The target was a stress-response A/B barrel domain-containing protein from Actinomycetes.

Target sequence: MTTRATTGRWQRPGRRAFPARRRSPGQAHYPWKGKALIYHCTRFKVKPEVSEEDIAAALASMREQGAANPNIEFSVVGPDFGGEFQYGAVSGIKDIEAYAAMMNDPAHLERDRTGLPMVEKFASFDITDDPDLEIGAKIAEVHRRRFEEQPDIAGLVAGIEYTGSAAPGKDNT

Starting minibinder sequence: SNEDMIAFLIFVLTIFLKKGVDPKEISQVKDRLRRALEEAEASSGDGSSRSSSTRREVRALLAEADAHLRRLRRER

Backbone model:
């Protein structure tokens, strides 16, 4: 947890306290100043037989797709700390329509097909400041339809230890 | 969690039976669901009414999958 402290203690002496009146760059990082976002989050552990080379290639592919997909506002892919997983990803998505389009994008579906066989444990969940009280049900419906239309992907997920909002579960405990 | 996995496997097996997917895929998900049920029964005992309803649903679905696979073998 290391937001670098950008307090005045570390500011260089030549910087003025009040730069020219420009929009704060931090507004792009705080969605409560604009439209809400859906933060789609995944955490995963890779099977022990998968080589480090294959893992690195898969992570690079995830980063490339996150950068290229117009439905993703930003993405982070990297190591996961503090639990039973090894890696994770966070994607910022502006609304439920973009979420559905991202989840059903052919490149994303292909990544599921090539990546899920490498995975031993997988957690998928969404965090949002969207005020829509039905947003969770809408997200669940996107996944329900996706698995109905892509039964091969549903089968791959069924073969791994899986937790999260991507699964239509009856118990949220 | 085991309960979330069971719920998902119920959903997947239901889809597979409805769409008539390859019998090998049905058999694999069926076996995974059975193992998940056995593990849940071993760890939790059986005190919850929600758990009892889920177990009945799982057993019914497994029986449906077995009957489906048996029909396919006879038709060959």
């Amino acid at each position: 947890m290391t937001t670098r402290a950008t307090t005045g203690r570390w500011q260089r002496p030549g910087r003025r306290a009040f730069p020219a009146r420009r929009r704060s760059p931090g507004q792009a990082h705080y969605p409560w100043k604009g439209k809400a976002l859906i933060y789609h989050c995944t955490r995963f552990k890779v099977k022990p037989e998968v080589s480090e080379e294959d893992i690195a290639a898969a992570l690079a592919s995830m980063r490339e797709q996150g950068a290229a997909n117009p439905n993703i506002e930003f993405s982070v892919v990297g190591p996961d700390f503090g639990g039973e997983f090894q890696y994770g990803a966070v994607s910022g998505i502006k609304d439920i329509e973009a979420y559905a389009a991202m989840m059903n994008d052919p490149a994303h579906l292909e990544r599921d097909r090539t990546g899920l066989p490498m995975v031993e444990k997988f957690a998928s969940f969404d965090i949002t400041d969207d005020p829509d009280l039905e947003i969770g049900a809408k997200i669940a419906e996107v996944h329900r339809r996706r698995f109905e239309e892509q039964p091969d992907i549903a089968g791959l997920v069924a073969g791994i230890e899986y937790t999260g909002s991507a699964a239509p579960g009856k118990d949220n405990t | 969690s085991n309960e979330d996995m069971i719920a998902f496997l119920i959903f997947v097996l239901t889809i597979f039976l409805k769409k008539g997917v390859d019998p090998k895929e049905i058999s694999q998900v069926k076996d995974r669901l059975r193992r998940a049920l056995e593990e849940a029964e071993a760890s939790s005992g059986d005190g919850s009414s929600r758990s009892s309803s889920t177990r009945r649903e799982v057993r019914a679905l497994l029986a449906e999958a077995d009957a489906h696979l048996r029909r396919l073998r006879r038709e060959r």

All structures and binding effects described here were computed, and none was measured in an experiment.

## Trial 1

Changing the binder's phenylalanine 8 to valine and lysine 19 to alanine was a large predicted loss for binding. In the starting design, both sat on helix 1. Phe8 lay against the target's Phe147, Val157, Ala158, Ala167 and Pro168, while Lys19 rested on target Glu148 and hydrogen-bonded to its backbone. The variant could not be placed reliably on the target. Valine offers much less hydrophobic surface and alanine has no side-chain donor, so either edit could have been responsible.

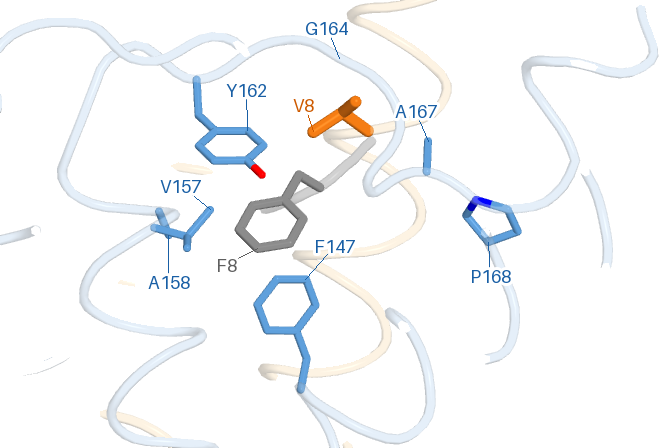
Phenylalanine 8 to valine near target Phe147, Val157, Ala158 and Pro168, with the old side chain gray, the new one orange and target residues blue. These views use one predicted model apiece and draw its polar contacts as dashes; some don't hold up in repeat predictions, and the text doesn't count them.

## Trial 2

The variant with isoleucine 15 to leucine and leucine 61 to valine showed a gain in predicted affinity. On helix 1, Ile15 had contacted target Phe147 and Glu148, whereas Leu15 met Glu148 and Pro151. Leucine branches farther from the backbone and favors helices, which may have suited this spot. Position 61, on helix 3, made no lasting target contact with either residue, though an indirect effect remained possible. Binder Lys19 lost its side-chain packing against Glu148, and binder Arg32 its contact with target Gly159. Both edits entered the parent sequence.

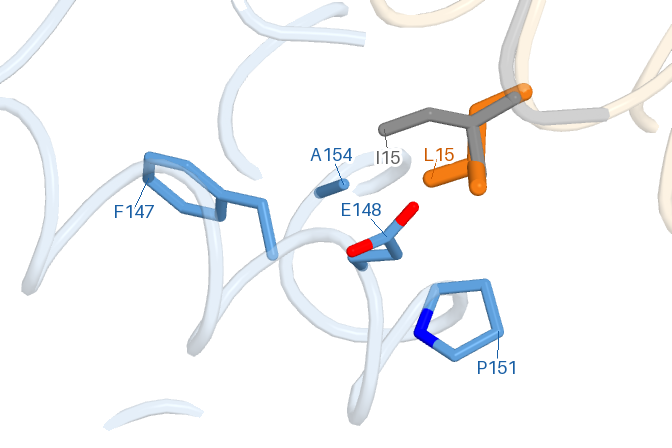
Isoleucine 15 to leucine beside target Phe147, Glu148 and Pro151.

## Trial 3

For phenylalanine 8 to leucine with phenylalanine 16 to isoleucine, the model expected binding to fall steeply. Binder Phe8 had covered the hydrophobic patch around target Phe147, and Phe16, two turns along helix 1, had lain over target Pro151 and Gly155. No dependable binding arrangement emerged. Both replacements were still nonpolar, suggesting that ring size or shape mattered at one or both sites.

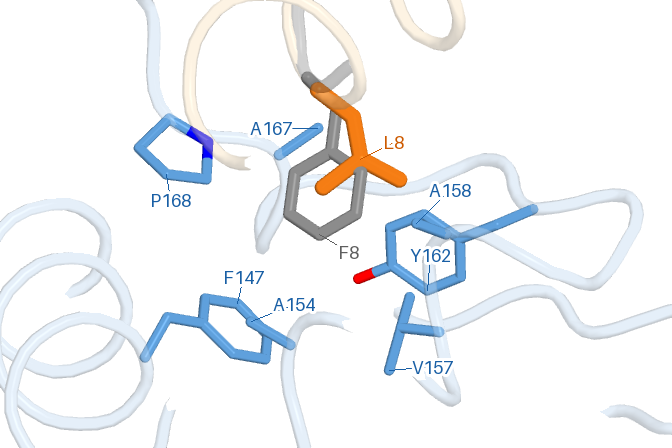
Phenylalanine 8 to leucine, overlaid on the parent's pose, near target Phe147, Val157, Ala158 and Pro168.

## Trial 4

The predicted effect of aspartate 4 to serine and phenylalanine 11 to tryptophan was positive. On helix 1, Trp11 kept the phenylalanine's target partners, Arg144, Phe147 and Pro168. Its broader ring plausibly covered them better, and indoles pair well with arginine and proline. Asp4 had made no persistent contact, while Ser4 grazed target Lys170. Binder Phe8 also gained target Tyr162. The contributions of the two edits could not be separated, and both were carried forward.

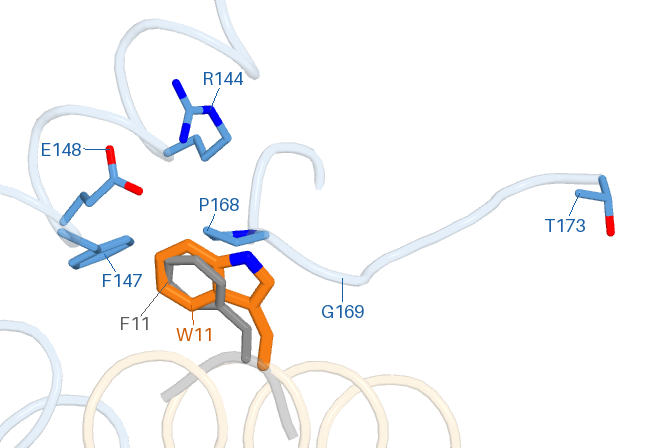
Phenylalanine 11 to tryptophan among target Arg144, Phe147 and Pro168.

## Trial 5

With phenylalanine 8 to methionine and valine 12 to methionine, the binder was predicted to be much weaker than the parent sequence. Its Phe8 had been central to the hydrophobic contact, and its Val12 had only brushed target Ala154 and Ala158. The model found no convincing complex. Flexible methionine may have been a poor substitute for a rigid ring, or too long for the space beside the target's helix at position 12.

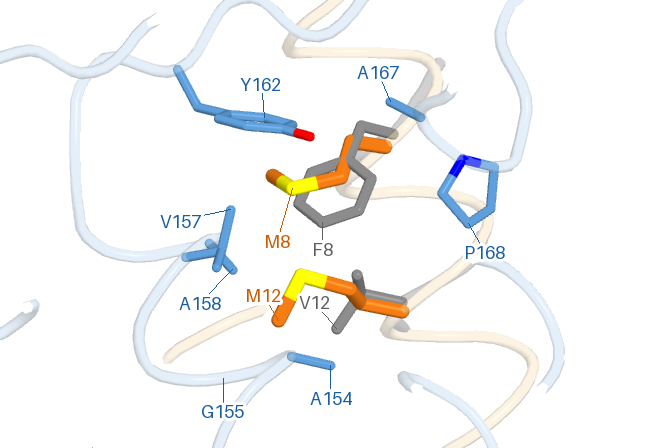
Phenylalanine 8 and valine 12 to methionine, overlaid on the parent's pose, near target Ala154, Val157, Ala158 and Tyr162.

## Trial 6

Serine 1 to asparagine with methionine 5 to leucine was flagged for lower predicted affinity. Ser1, at the binder's tip, had lightly touched target Thr163, and Met5 on helix 1 had reached target Ala158 and Tyr162. Neither replacement held a contact, and binder Phe8 lost Tyr162 too. The shorter, branched leucine may have lacked the reach needed at this edge of the interface.

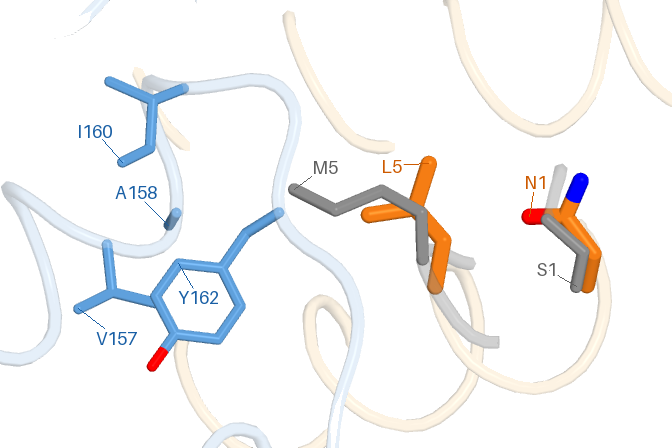
Methionine 5 to leucine and serine 1 to asparagine, with target Val157, Ala158 and Tyr162.

## Trial 7

Tryptophan 11 to leucine with lysine 19 to asparagine was a major loss for modelled binding. The edits removed the binder's ring from target Arg144, Phe147 and Pro168, and shortened the side chain that had bonded to the backbone of target Glu148. The variant's position on the target was uncertain. Asparagine can donate a hydrogen bond but may not have reached, and leucine offers no aromatic face.

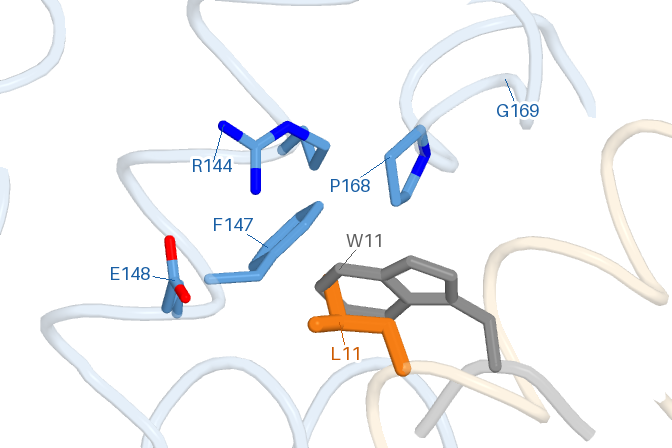
Tryptophan 11 to leucine near target Arg144, Phe147 and Pro168.

## Trial 8

The variant with serine 1 to tyrosine and leucine 9 to valine lost predicted affinity. Tyr1 gave up the faint contact with target Thr163, while Val9 on helix 1 still met target Ala158. Binder Val12 settled against target Ala154, but Phe8 lost target Tyr162 and Trp11 lost target Arg144. A smaller side chain at position 9 may have shifted the helix, loosening the fit of both rings.

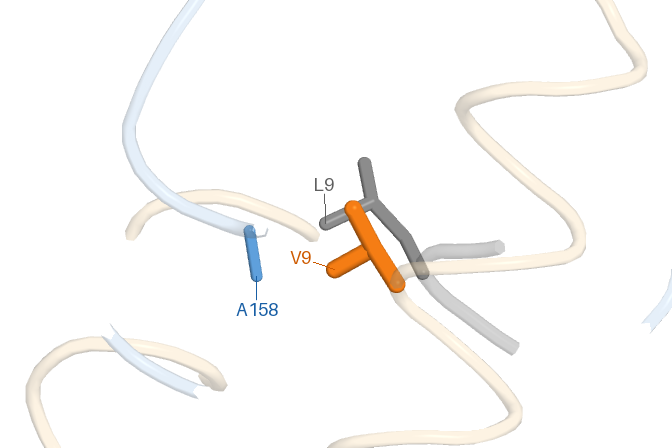
Leucine 9 to valine beside target Ala158.

## Trial 9

For serine 4 to lysine and lysine 19 to methionine, the model expected binding to drop sharply. It gave no trustworthy placement. Methionine approaches lysine in length but lacks its amine, so it could not replace the hydrogen bond to target Glu148. The other edit put a positive charge where Ser4 had skimmed target Lys170, so repulsion may also have contributed.

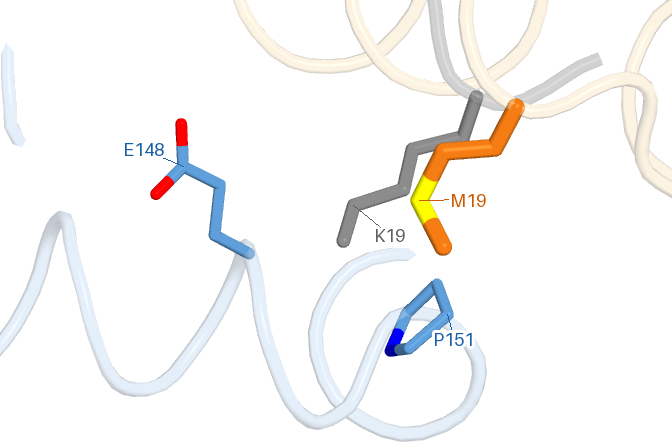
Lysine 19 to methionine near target Glu148 and Pro151.

## Trial 10

The computed effect of phenylalanine 8 to isoleucine and arginine 32 to methionine was strongly negative. Binder Arg32, on helix 2, had been in marginal contact with target Ala158 and Ile160. The variant sat differently on the target, with neither Ile8 nor Met32 consistently engaged. Since Phe8 had made far more extensive contact, its loss seemed the likelier cause.

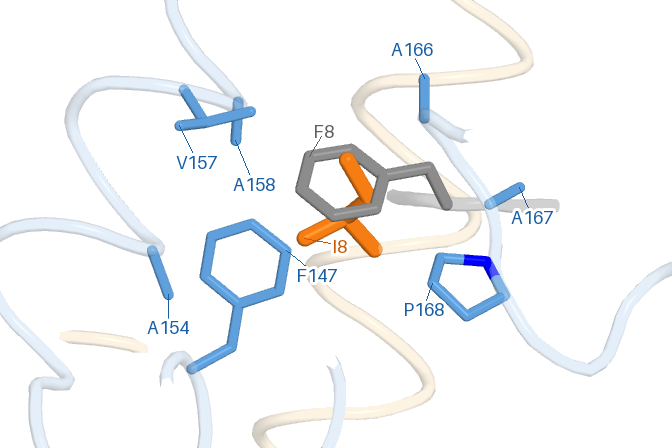
Phenylalanine 8 to isoleucine, with target Phe147, Val157, Ala158 and Pro168.

## Trial 11

With serine 1 to tyrosine and phenylalanine 8 to leucine, the binder was predicted to be far weaker than the parent sequence. Tyr1 again stayed clear of the target. Leu8 retained target Val157, Ala158, Tyr162 and Pro168 but missed Phe147, and binder Met5 lost Ala158. Tyr1 had accompanied a smaller loss in trial 8, which hinted that the missing aromatic contact with Phe147 was costly.

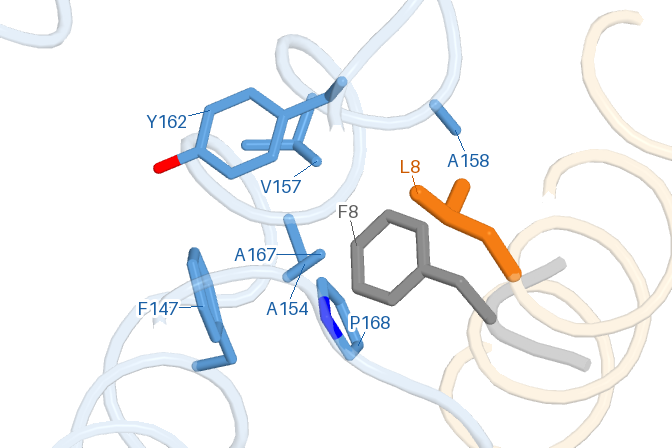
Phenylalanine 8 to leucine among target Phe147, Val157, Ala158, Tyr162 and Pro168.

## Trial 12

Phenylalanine 8 to isoleucine with tryptophan 11 to serine was flagged for much lower predicted affinity. No well-defined complex was obtained. These neighboring rings on helix 1 had shared target Phe147 and Pro168, and replacing them with a smaller aliphatic group and a short polar one probably left too little surface to cover that patch.

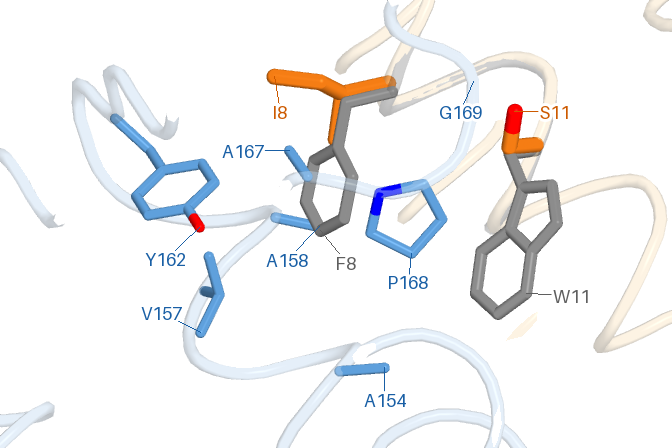
Phenylalanine 8 to isoleucine and tryptophan 11 to serine, overlaid on the parent's pose, near target Val157, Ala158, Tyr162 and Pro168.

## Trial 13

Phenylalanine 16 to serine with arginine 32 to tyrosine was a large predicted loss for binding. The model could not settle on a placement. Proline and glycine present a shallow surface well suited to a flat ring, and Ser16 was probably too small to cover target Pro151 and Gly155. Bulky Tyr32 might also have crowded the target near Ala158 and Ile160.

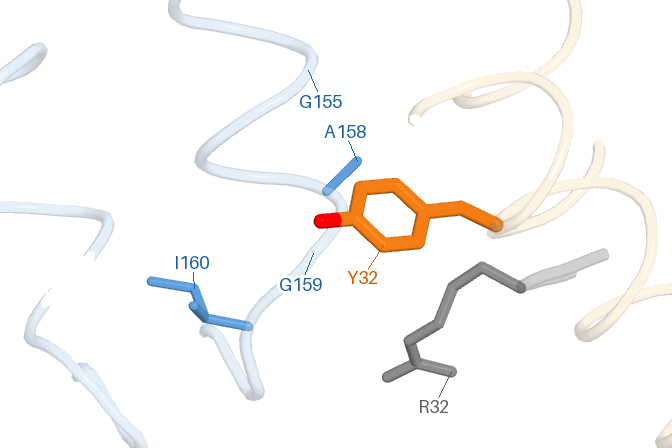
Arginine 32 to tyrosine near target Ala158, Gly159 and Ile160.

## Trial 14

The variant with leucine 15 to valine and phenylalanine 16 to alanine showed a steep loss in computed affinity. In the parent sequence, Leu15 had rested on target Glu148, and Phe16 on target Pro151 and Gly155. Shortening both presumably left this stretch of helix 1 poorly supported, and the binding arrangement became unclear.

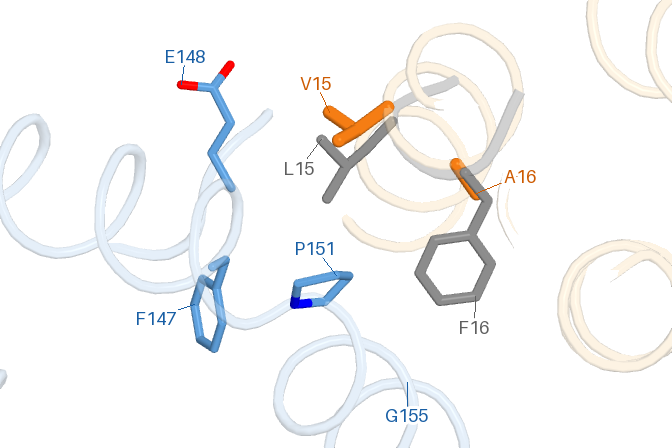
Leucine 15 to valine and phenylalanine 16 to alanine, overlaid on the parent's pose, near target Glu148, Pro151 and Gly155.

## Trial 15

For valine 21 to glutamine and arginine 32 to asparagine, the model expected binding to rise. Val21, in the loop after helix 1, had made no regular contact, whereas the longer Gln21 reached target Pro151. Asn32 replaced arginine's glancing contacts with a hydrogen bond to the backbone of target Ala158. A compact amide plausibly suited the end of that target helix, where backbone carbonyls tend to be exposed. Either edit could have supplied the gain, and both were kept.

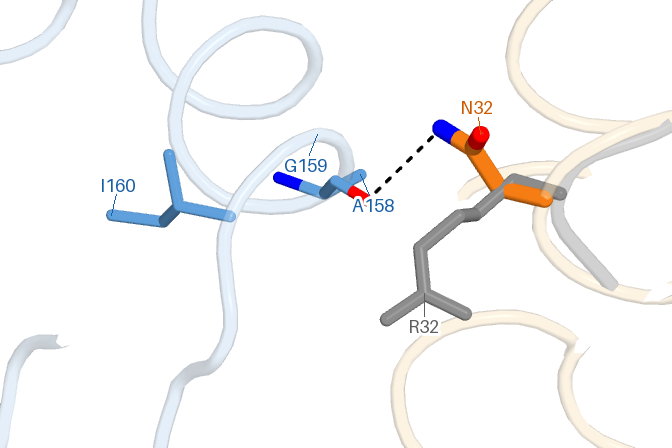
Arginine 32 to asparagine beside target Ala158, Gly159 and Ile160.

## The resulting design

The best design combined the edits from trials 2, 4 and 15. It was predicted to bind far better than the start, with a confidently modelled interface.

Final sequence: SNESMIAFLIWVLTLFLKKGQDPKEISQVKDNLRRALEEAEASSGDGSSRSSSTRREVRAVLAEADAHLRRLRRER

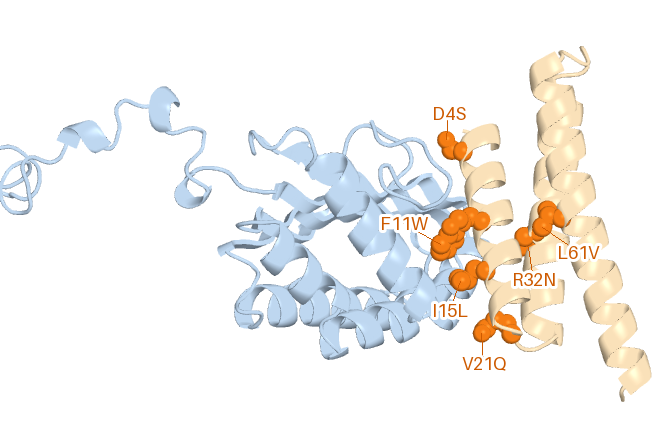
The final complex, with the target pale blue, the binder pale orange and side chains differing from the start as orange spheres.

## What the predictions favored

The predictions favored an aromatic face on binder helix 1: Phe8 against target Phe147, Val157, Ala158, Tyr162 and Pro168, Trp11 against Arg144, Phe147 and Pro168, and Phe16 over Pro151 and Gly155. The binder's aliphatic Met5, Leu9 and Leu15 filled in around these rings, and its Ala7 met target Gly169.

At the margins, the model favored polar side chains of suitable reach. Binder Lys19 and Asn32 hydrogen-bonded to the backbone of target Glu148 and Ala158, respectively. Binder Lys18 formed a salt bridge with Glu148, and Gln21 lay against target Pro151.

Edits were always paired, so individual preferences remained inferences. The predictions argued most consistently against nonaromatic residues at binder positions 8, 11 and 16 and against replacing Lys19, and more tentatively against shortening Met5, Leu9 or Leu15.